Swaps in a minibinder against a GIY-YIG nuclease

The target is a GIY-YIG nuclease family protein from Flavobacterium, possibly one domain of it.

Target sequence: MNKLQDIVDDQINKLKRCIDAIKGNDLEVKTIEIDSSYLNEKYRKTQTFSKCANFKDLYDSLPKKVPVLYWLTYDATKLENDSLNQLFEKISKIPKERKFTEIPSSRRKSSGVLYVGKVIDKFHYRFVNHLGHSVSDRTGSLQLTYWYDTERYGNLKLNYIVFKEEMKSLLGVLEIELAKELKPIVGSHKN

Starting binder: MSGNYDGLFEMRQDFVYRNPAIFRRFLRKLGLAEIESYSDLDDDQTFMLEQAFAEFLDDPDYLYQ

Computed backbone of the complex, before any changes:
Amino acid sequence: MNKLQDIVDDQINKLKRCIDAIKGNDLEVKTIEIDSSYLNEKYRKTQTFSKCANFKDLYDSLPKKVPVLYWLTYDATKLENDSLNQLFEKISKIPKERKFTEIPSSRRKSSGVLYVGKVIDKFHYRFVNHLGHSVSDRTGSLQLTYWYDTERYGNLKLNYIVFKEEMKSLLGVLEIELAKELKPIVGSHKN
Amino acid sequence: MSGNYDGLFEMRQDFVYRNPAIFRRFLRKLGLAEIESYSDLDDDQTFMLEQAFAEFLDDPDYLYQ
């Protein structure tokens, strides 16, 4: 009985610390520009990061063994509501065997946010999936090399926050709340 | 029927963290018994586990063969 109360109190204290850090703006947001050089079709199914010198700097810059909350942004002035149907048409042409994340059943408005996600480990590997470089085609991801047009819509930005290991149990809640605020145009979160 | 899942990456990580005995069985099957934790896998080894996990989803007996 006292053990259960101690467990509950510990979780409440962890949650309070995370909320206080967010409210204080103590969390550093890191941003990486993703241009056309990372979305070339020649990288499809190559599993690039650790094996390709062209990605050495990106690979070295990405956190590997820590919890990460992340979101991709685009220029909403170049990708407006009227363009979303064309964007979803491009996504529908991704090869059938490549699993894309979820396109929501209800129409979404252009928010400037493409996707919100989290990982508890191996963020760099997850981003290889999102770029469409992965050899595996069963893991749902953005598959960017197959459809995203940087010439037309501009570069993407990868934005992320690194968390301490003790905070990893809260990332799911934070991801849901962040998605509610940012309203990403793809992914499984409800708007 | 597809074995592809939205969020399969996160599901695989959660599964191996929550099921250490099964994670050890994956590592033995892959010849990686010396690896202590999921975080210690390099990129090639992470890919090997990804492929083995996909086989396991298609055929749970995979780990006992």

Every structure and binding outcome here is a computational prediction, not an assay result.

Trial 1. Problem: Binder R24, in helix 2, has no lasting target contact. Does R24Q weaken predicted binding? Solution: No, it strengthens it. Q24 is also clear of the target, so contacts do not explain the gain. R24Q enters the parent sequence, the best design so far.

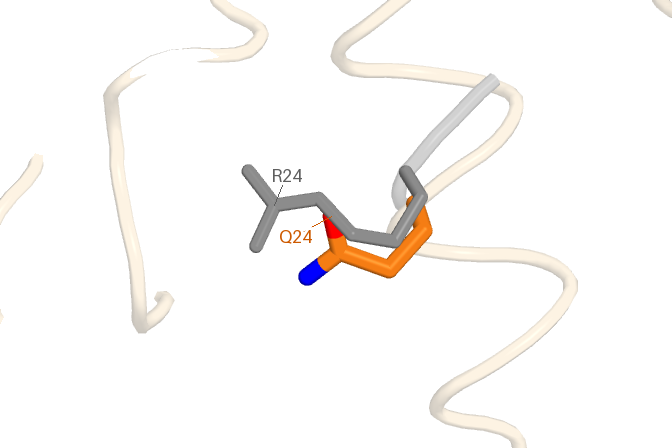
R24Q, with no target residue near enough to draw; close-ups show old side chains gray, new ones orange and target residues blue. Dashes in these pictures mark polar contacts in a single prediction; the text goes by what most predictions agree on, which may be fewer bonds.

Trial 2. Problem: Binder Y17, in helix 1, rests against target I120 and hydrogen-bonds to D121. Is Y17W a swap I'd regret ordering? Solution: Probably; predicted binding gets worse. W17 meets target I120 and K168 but loses the D121 bond, suggesting that extra ring surface cannot replace tyrosine's hydroxyl. Y17 stays.

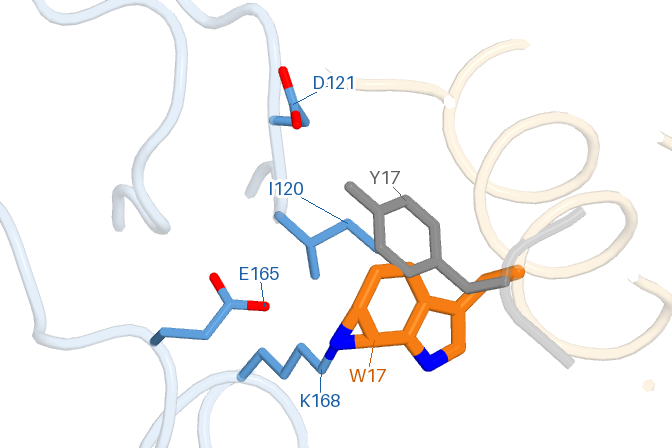
Y17W with target I120, D121, E165 and K168.

Trial 3. Problem: Binder T46, in helix 3, lies against target K122 and Y125, while binder Y62, in helix 4, makes no persistent contact. Would you expect T46M with Y62F to help engagement? Solution: No, modelled engagement seems about the same. M46 keeps threonine's partners and F62 finds none, so the greasier side chains apparently add little. Neither is kept.

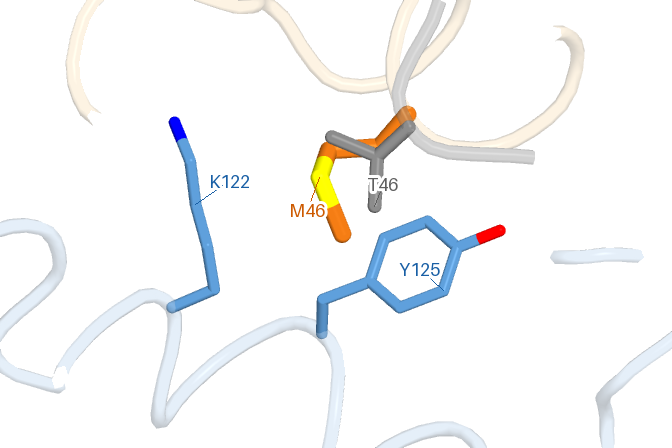
T46M with target K122 and Y125.

Trial 4. Problem: Binder loop residue S39 hydrogen-bonds to target D121. Tell me whether S39D gains or loses affinity. Solution: It loses a great deal of predicted affinity, and the binder cannot be placed reliably. The site probably needs a small, neutral hydrogen-bond donor, whereas aspartate brings negative charge toward another acid. S39 stays.

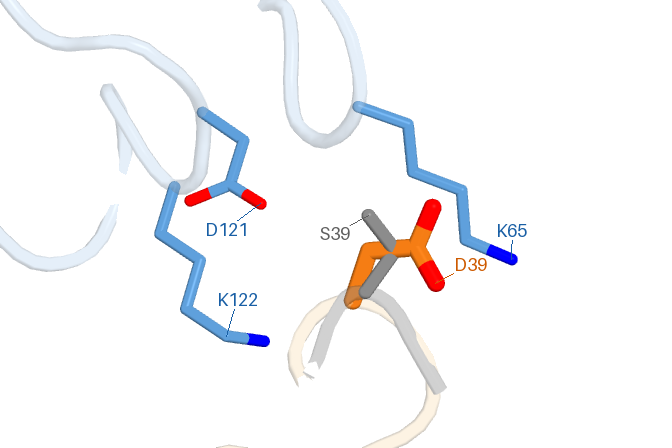
S39D with target K65, D121 and K122.

Trial 5. Problem: In the parent sequence, loop residue N4 has no stable target contact, and A54, in helix 3, touches target R138. What's the verdict on N4D with A54E? Solution: Favourable: predicted binding improves. D4 grazes target K190, while E54 hydrogen-bonds to target S136 and still lies along R138. Acids plausibly suit these basic neighbours, though this trial cannot divide the credit. Both swaps join the parent sequence.

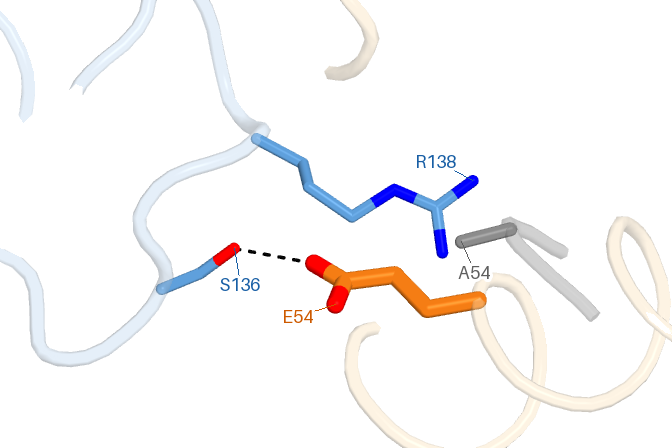
A54E with target S136 and R138.

Trial 6. Problem: Binder E54 now contacts target S136 and R138. Does reversing that swap alone, with E54A, weaken predicted binding? Solution: Yes, it does. Alanine still touches R138 but cannot make the S136 hydrogen bond. This isolates a contribution from glutamate, probably through its reach and polar tip. E54 stays.

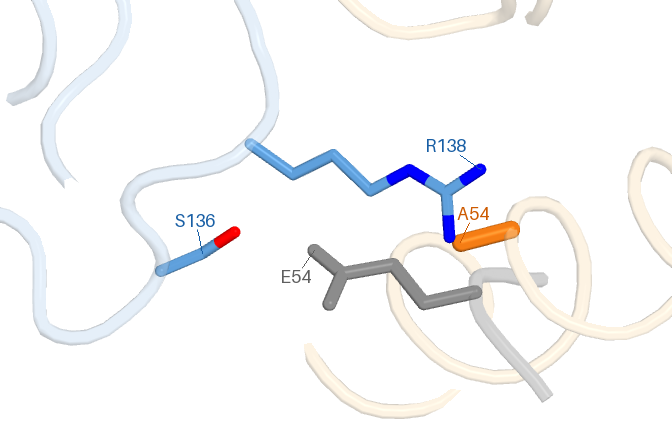
E54A with target S136 and R138.

Trial 7. Problem: Binder S39 bonds to target D121. Binder D43, in helix 3, sits against target F49 and hydrogen-bonds to Y59 and H124. Would I regret ordering S39Q with D43E? Solution: Probably; predicted binding is far worse, with no trustworthy placement. Both swaps lengthen a polar side chain and may overshoot its partners, but either could be responsible. Both are dropped.

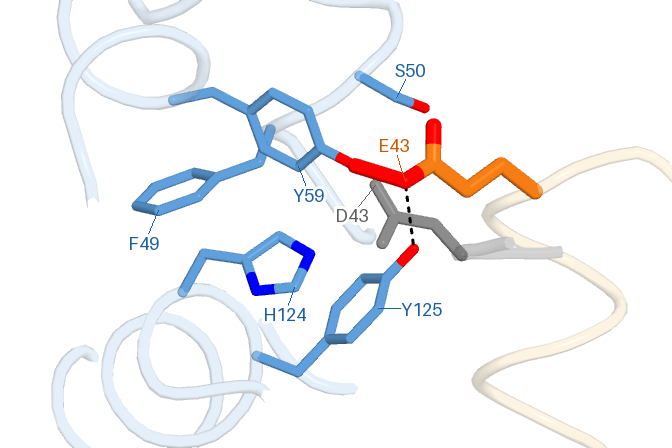
D43E with target F49, S50, Y59, H124 and Y125.

Trial 8. Problem: Binder loop residue G7 brushes target T139 and G140, and binder E54 contacts target S136 and R138. Would you expect G7D with E54A to help engagement? Solution: No, the pair should hinder it. D7 forms a salt bridge with target R126 and touches G140. A54 retains R138, adding a backbone hydrogen bond, but loses S136. Trial 6 suggests that E54A is enough to explain the decline. Neither is kept.

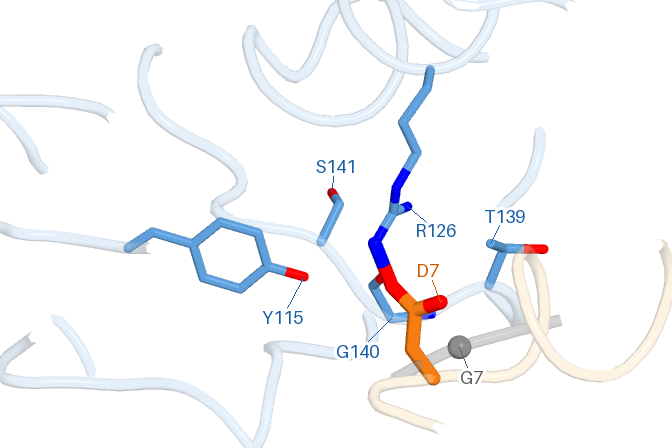
G7D with target Y115, R126, T139, G140 and S141.

Trial 9. Problem: Binder L57, in helix 3, only skims target R138. Tell me whether L57V gains or loses affinity. Solution: It loses predicted affinity. V57 no longer holds any contact, and binder E50 loses its hydrogen bond to target Y125. Valine is shorter and less suited to helices, so it may unsettle this stretch. L57 stays.

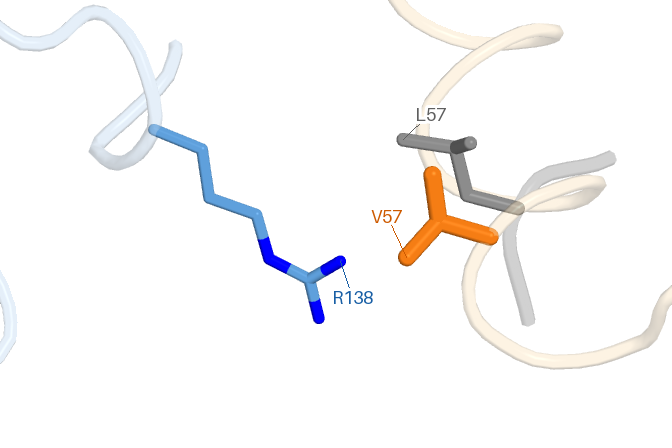
L57V with target R138.

Trial 10. Problem: Binder loop residue L41 hydrogen-bonds through its backbone to target K122. What's the verdict on L41Q? Solution: Very unfavourable, with much weaker predicted binding and no dependable docking position. Glutamine has the same backbone, so that contact does not explain the loss. Leucine's hydrophobic side chain may hold the loop in shape. L41 stays.

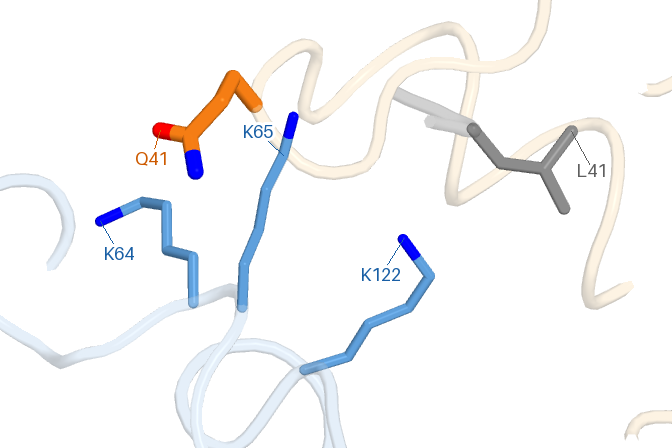
L41Q, laid onto the earlier design's pose, with target K64, K65 and K122.

Trial 11. Problem: Binder G7 lightly touches target T139 and G140, and binder R12, in helix 1, grazes target Y125. Does G7D with R12M weaken predicted binding? Solution: No, it looks essentially unaffected. D7 pairs with target R126 and meets G140 and S141, while M12 makes no lasting contact. Binder D6 loses its backbone bond to R126 and binder F9 loses target V119, so gains and losses may cancel. The parent sequence stands.

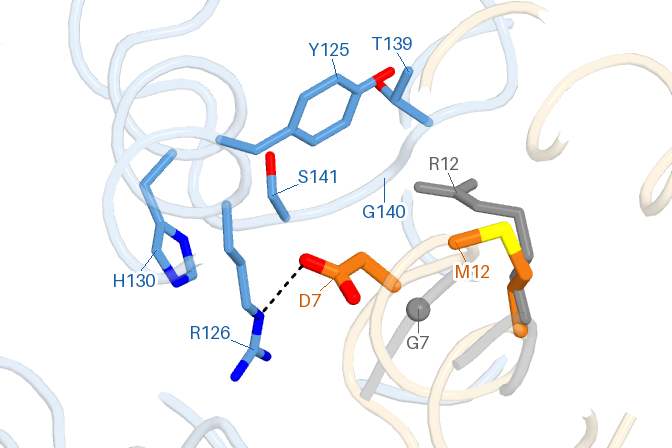
G7D and R12M with target Y125, R126, H130, T139, G140 and S141.

Trial 12. Problem: Binder loop residue D6 hydrogen-bonds to target T101 and Y115 and, through its backbone, R126. Binder E10, in helix 1, forms a salt bridge with target K118 but lies near the like-charged E175. Is D6N with E10L an order I'd regret? Solution: Probably; predicted binding falls sharply and the binder's position becomes uncertain. Removing both charges may undermine these polar contacts, though neither swap can be singled out. Both are discarded.

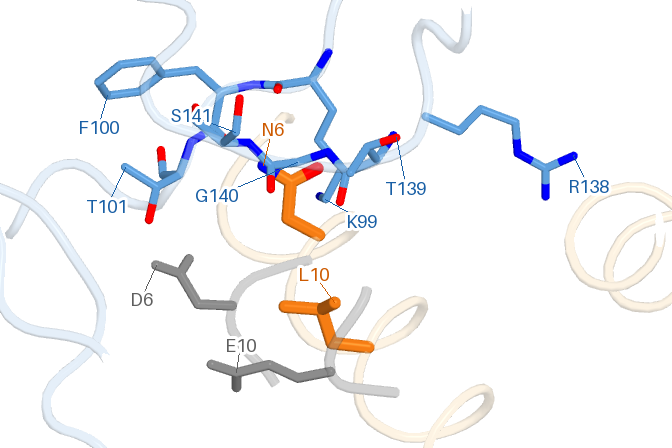
D6N and E10L, laid onto the earlier design's pose, with target K99, T101, R138, T139, G140 and S141.

Trial 13. Problem: Binder G7 skims target T139 and G140, while binder I22, in helix 2, has no regular target partner. Would you expect G7D with I22E to help engagement? Solution: No, predicted engagement is much the same. E22 remains out of contact. D7 again pairs with target R126, but binder D6 loses target T101 and Y115, suggesting that the adjacent acids trade contacts. Neither swap is kept.

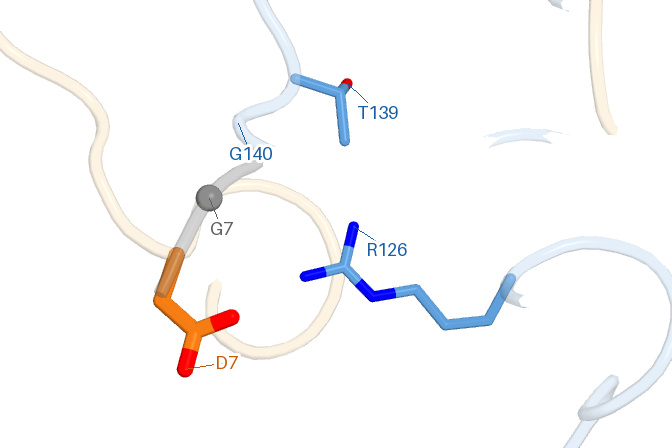
G7D with target R126, T139 and G140.

Trial 14. Problem: Binder Q13, in helix 1, nestles against target I120 and D121 and hydrogen-bonds to the D121 backbone. Tell me whether Q13A gains or loses affinity. Solution: It suffers a large predicted loss. A13 retains only I120, and binder E10 loses its salt bridge with target K118. Glutamine's long, amide-tipped side chain probably anchors this helix. Q13 stays.

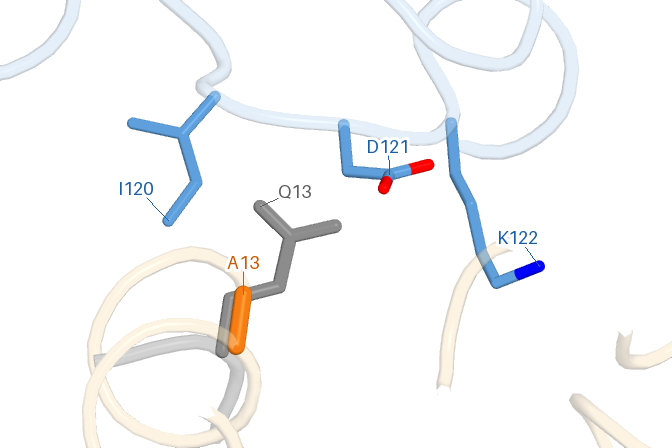
Q13A with target I120, D121 and K122.

Trial 15. Problem: Binder D43 touches target F49 and hydrogen-bonds to Y59 and H124. What's the verdict on D43F? Solution: Unfavourable, with weaker predicted binding. F43 spreads across target Q47, F49, Y59, H124, Y125 and V128, but its ring cannot replace those hydrogen bonds. Despite its aromatic lining, the site seems to prefer a short polar group, which also fits trial 7. D43 stays.

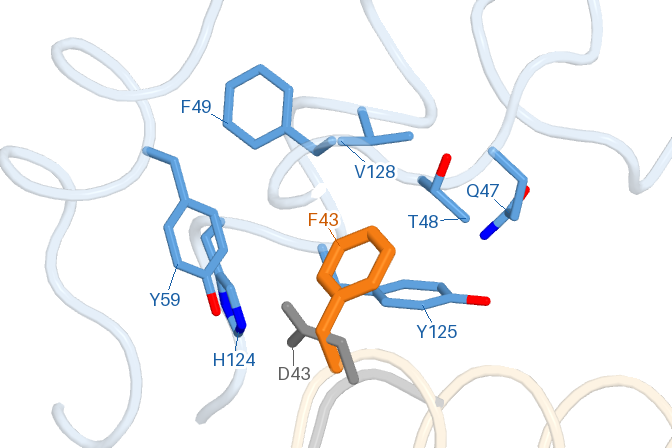
D43F with target Q47, T48, F49, Y59, H124, Y125 and V128.

Trial 16. Problem: Binder D6 bonds to target T101, Y115 and R126. Does D6T weaken predicted binding? Solution: Yes, severely. The binder shifts, T6 finds no steady partner, and binder E10 separates from target K118. Aspartate's carboxylate probably helps position this loop, consistent with trial 12, where another neutral residue replaces it. D6 stays.

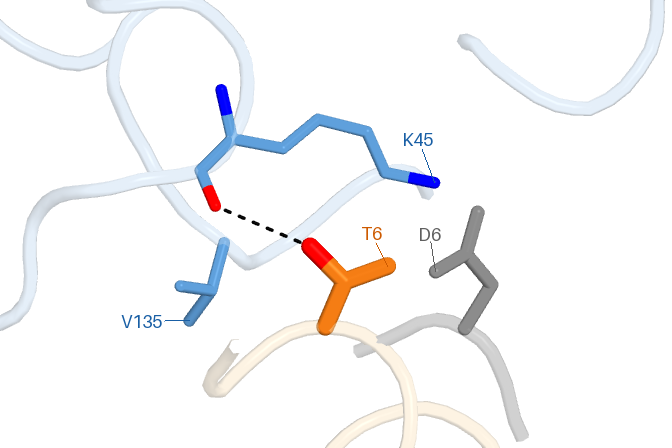
D6T, with the old binder laid onto the new pose, and target K45 and V135.

The best design comes from trial 5 and carries N4D, R24Q and A54E. It is predicted to bind far better than the starting binder, with a confidently modelled interface.

Final binder: MSGDYDGLFEMRQDFVYRNPAIFQRFLRKLGLAEIESYSDLDDDQTFMLEQAFEEFLDDPDYLYQ

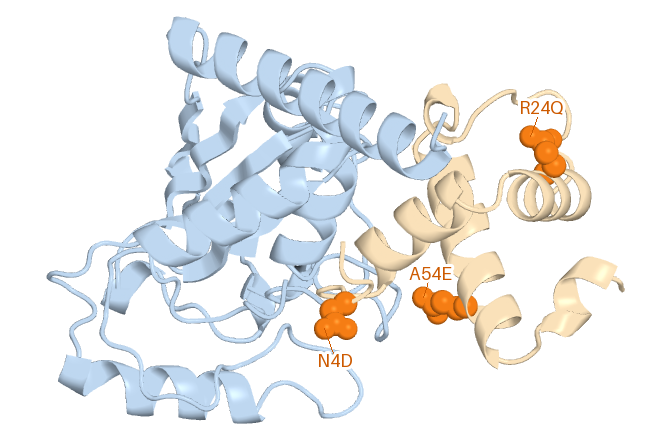
The final complex, with the target pale blue, the binder pale orange and side chains that differ from the start as orange spheres.

The predictions favour precisely placed polar groups. The binder needs aspartate at 6 for target T101 and Y115, and at 43 for target Y59 and H124. Around target I120 and D121, it does best with glutamine at 13, tyrosine at 17 and a small, neutral serine at 39. Glutamate at 54 suits target S136 and R138. Leucine is preferred at 41 and 57, and glutamine over arginine at 24, for reasons the contacts leave uncertain.

Binder L8, F9, F47 and Y38 supply packing, and E10, D44, E50 and D58 add polar contacts, but none is swapped alone. The predictions argue against trading hydrogen bonds for larger rings, shortening Q13, removing the charge at 6 or placing an acid at 39. A new salt bridge is no guarantee either: no variant with aspartate at 7 improves predicted binding.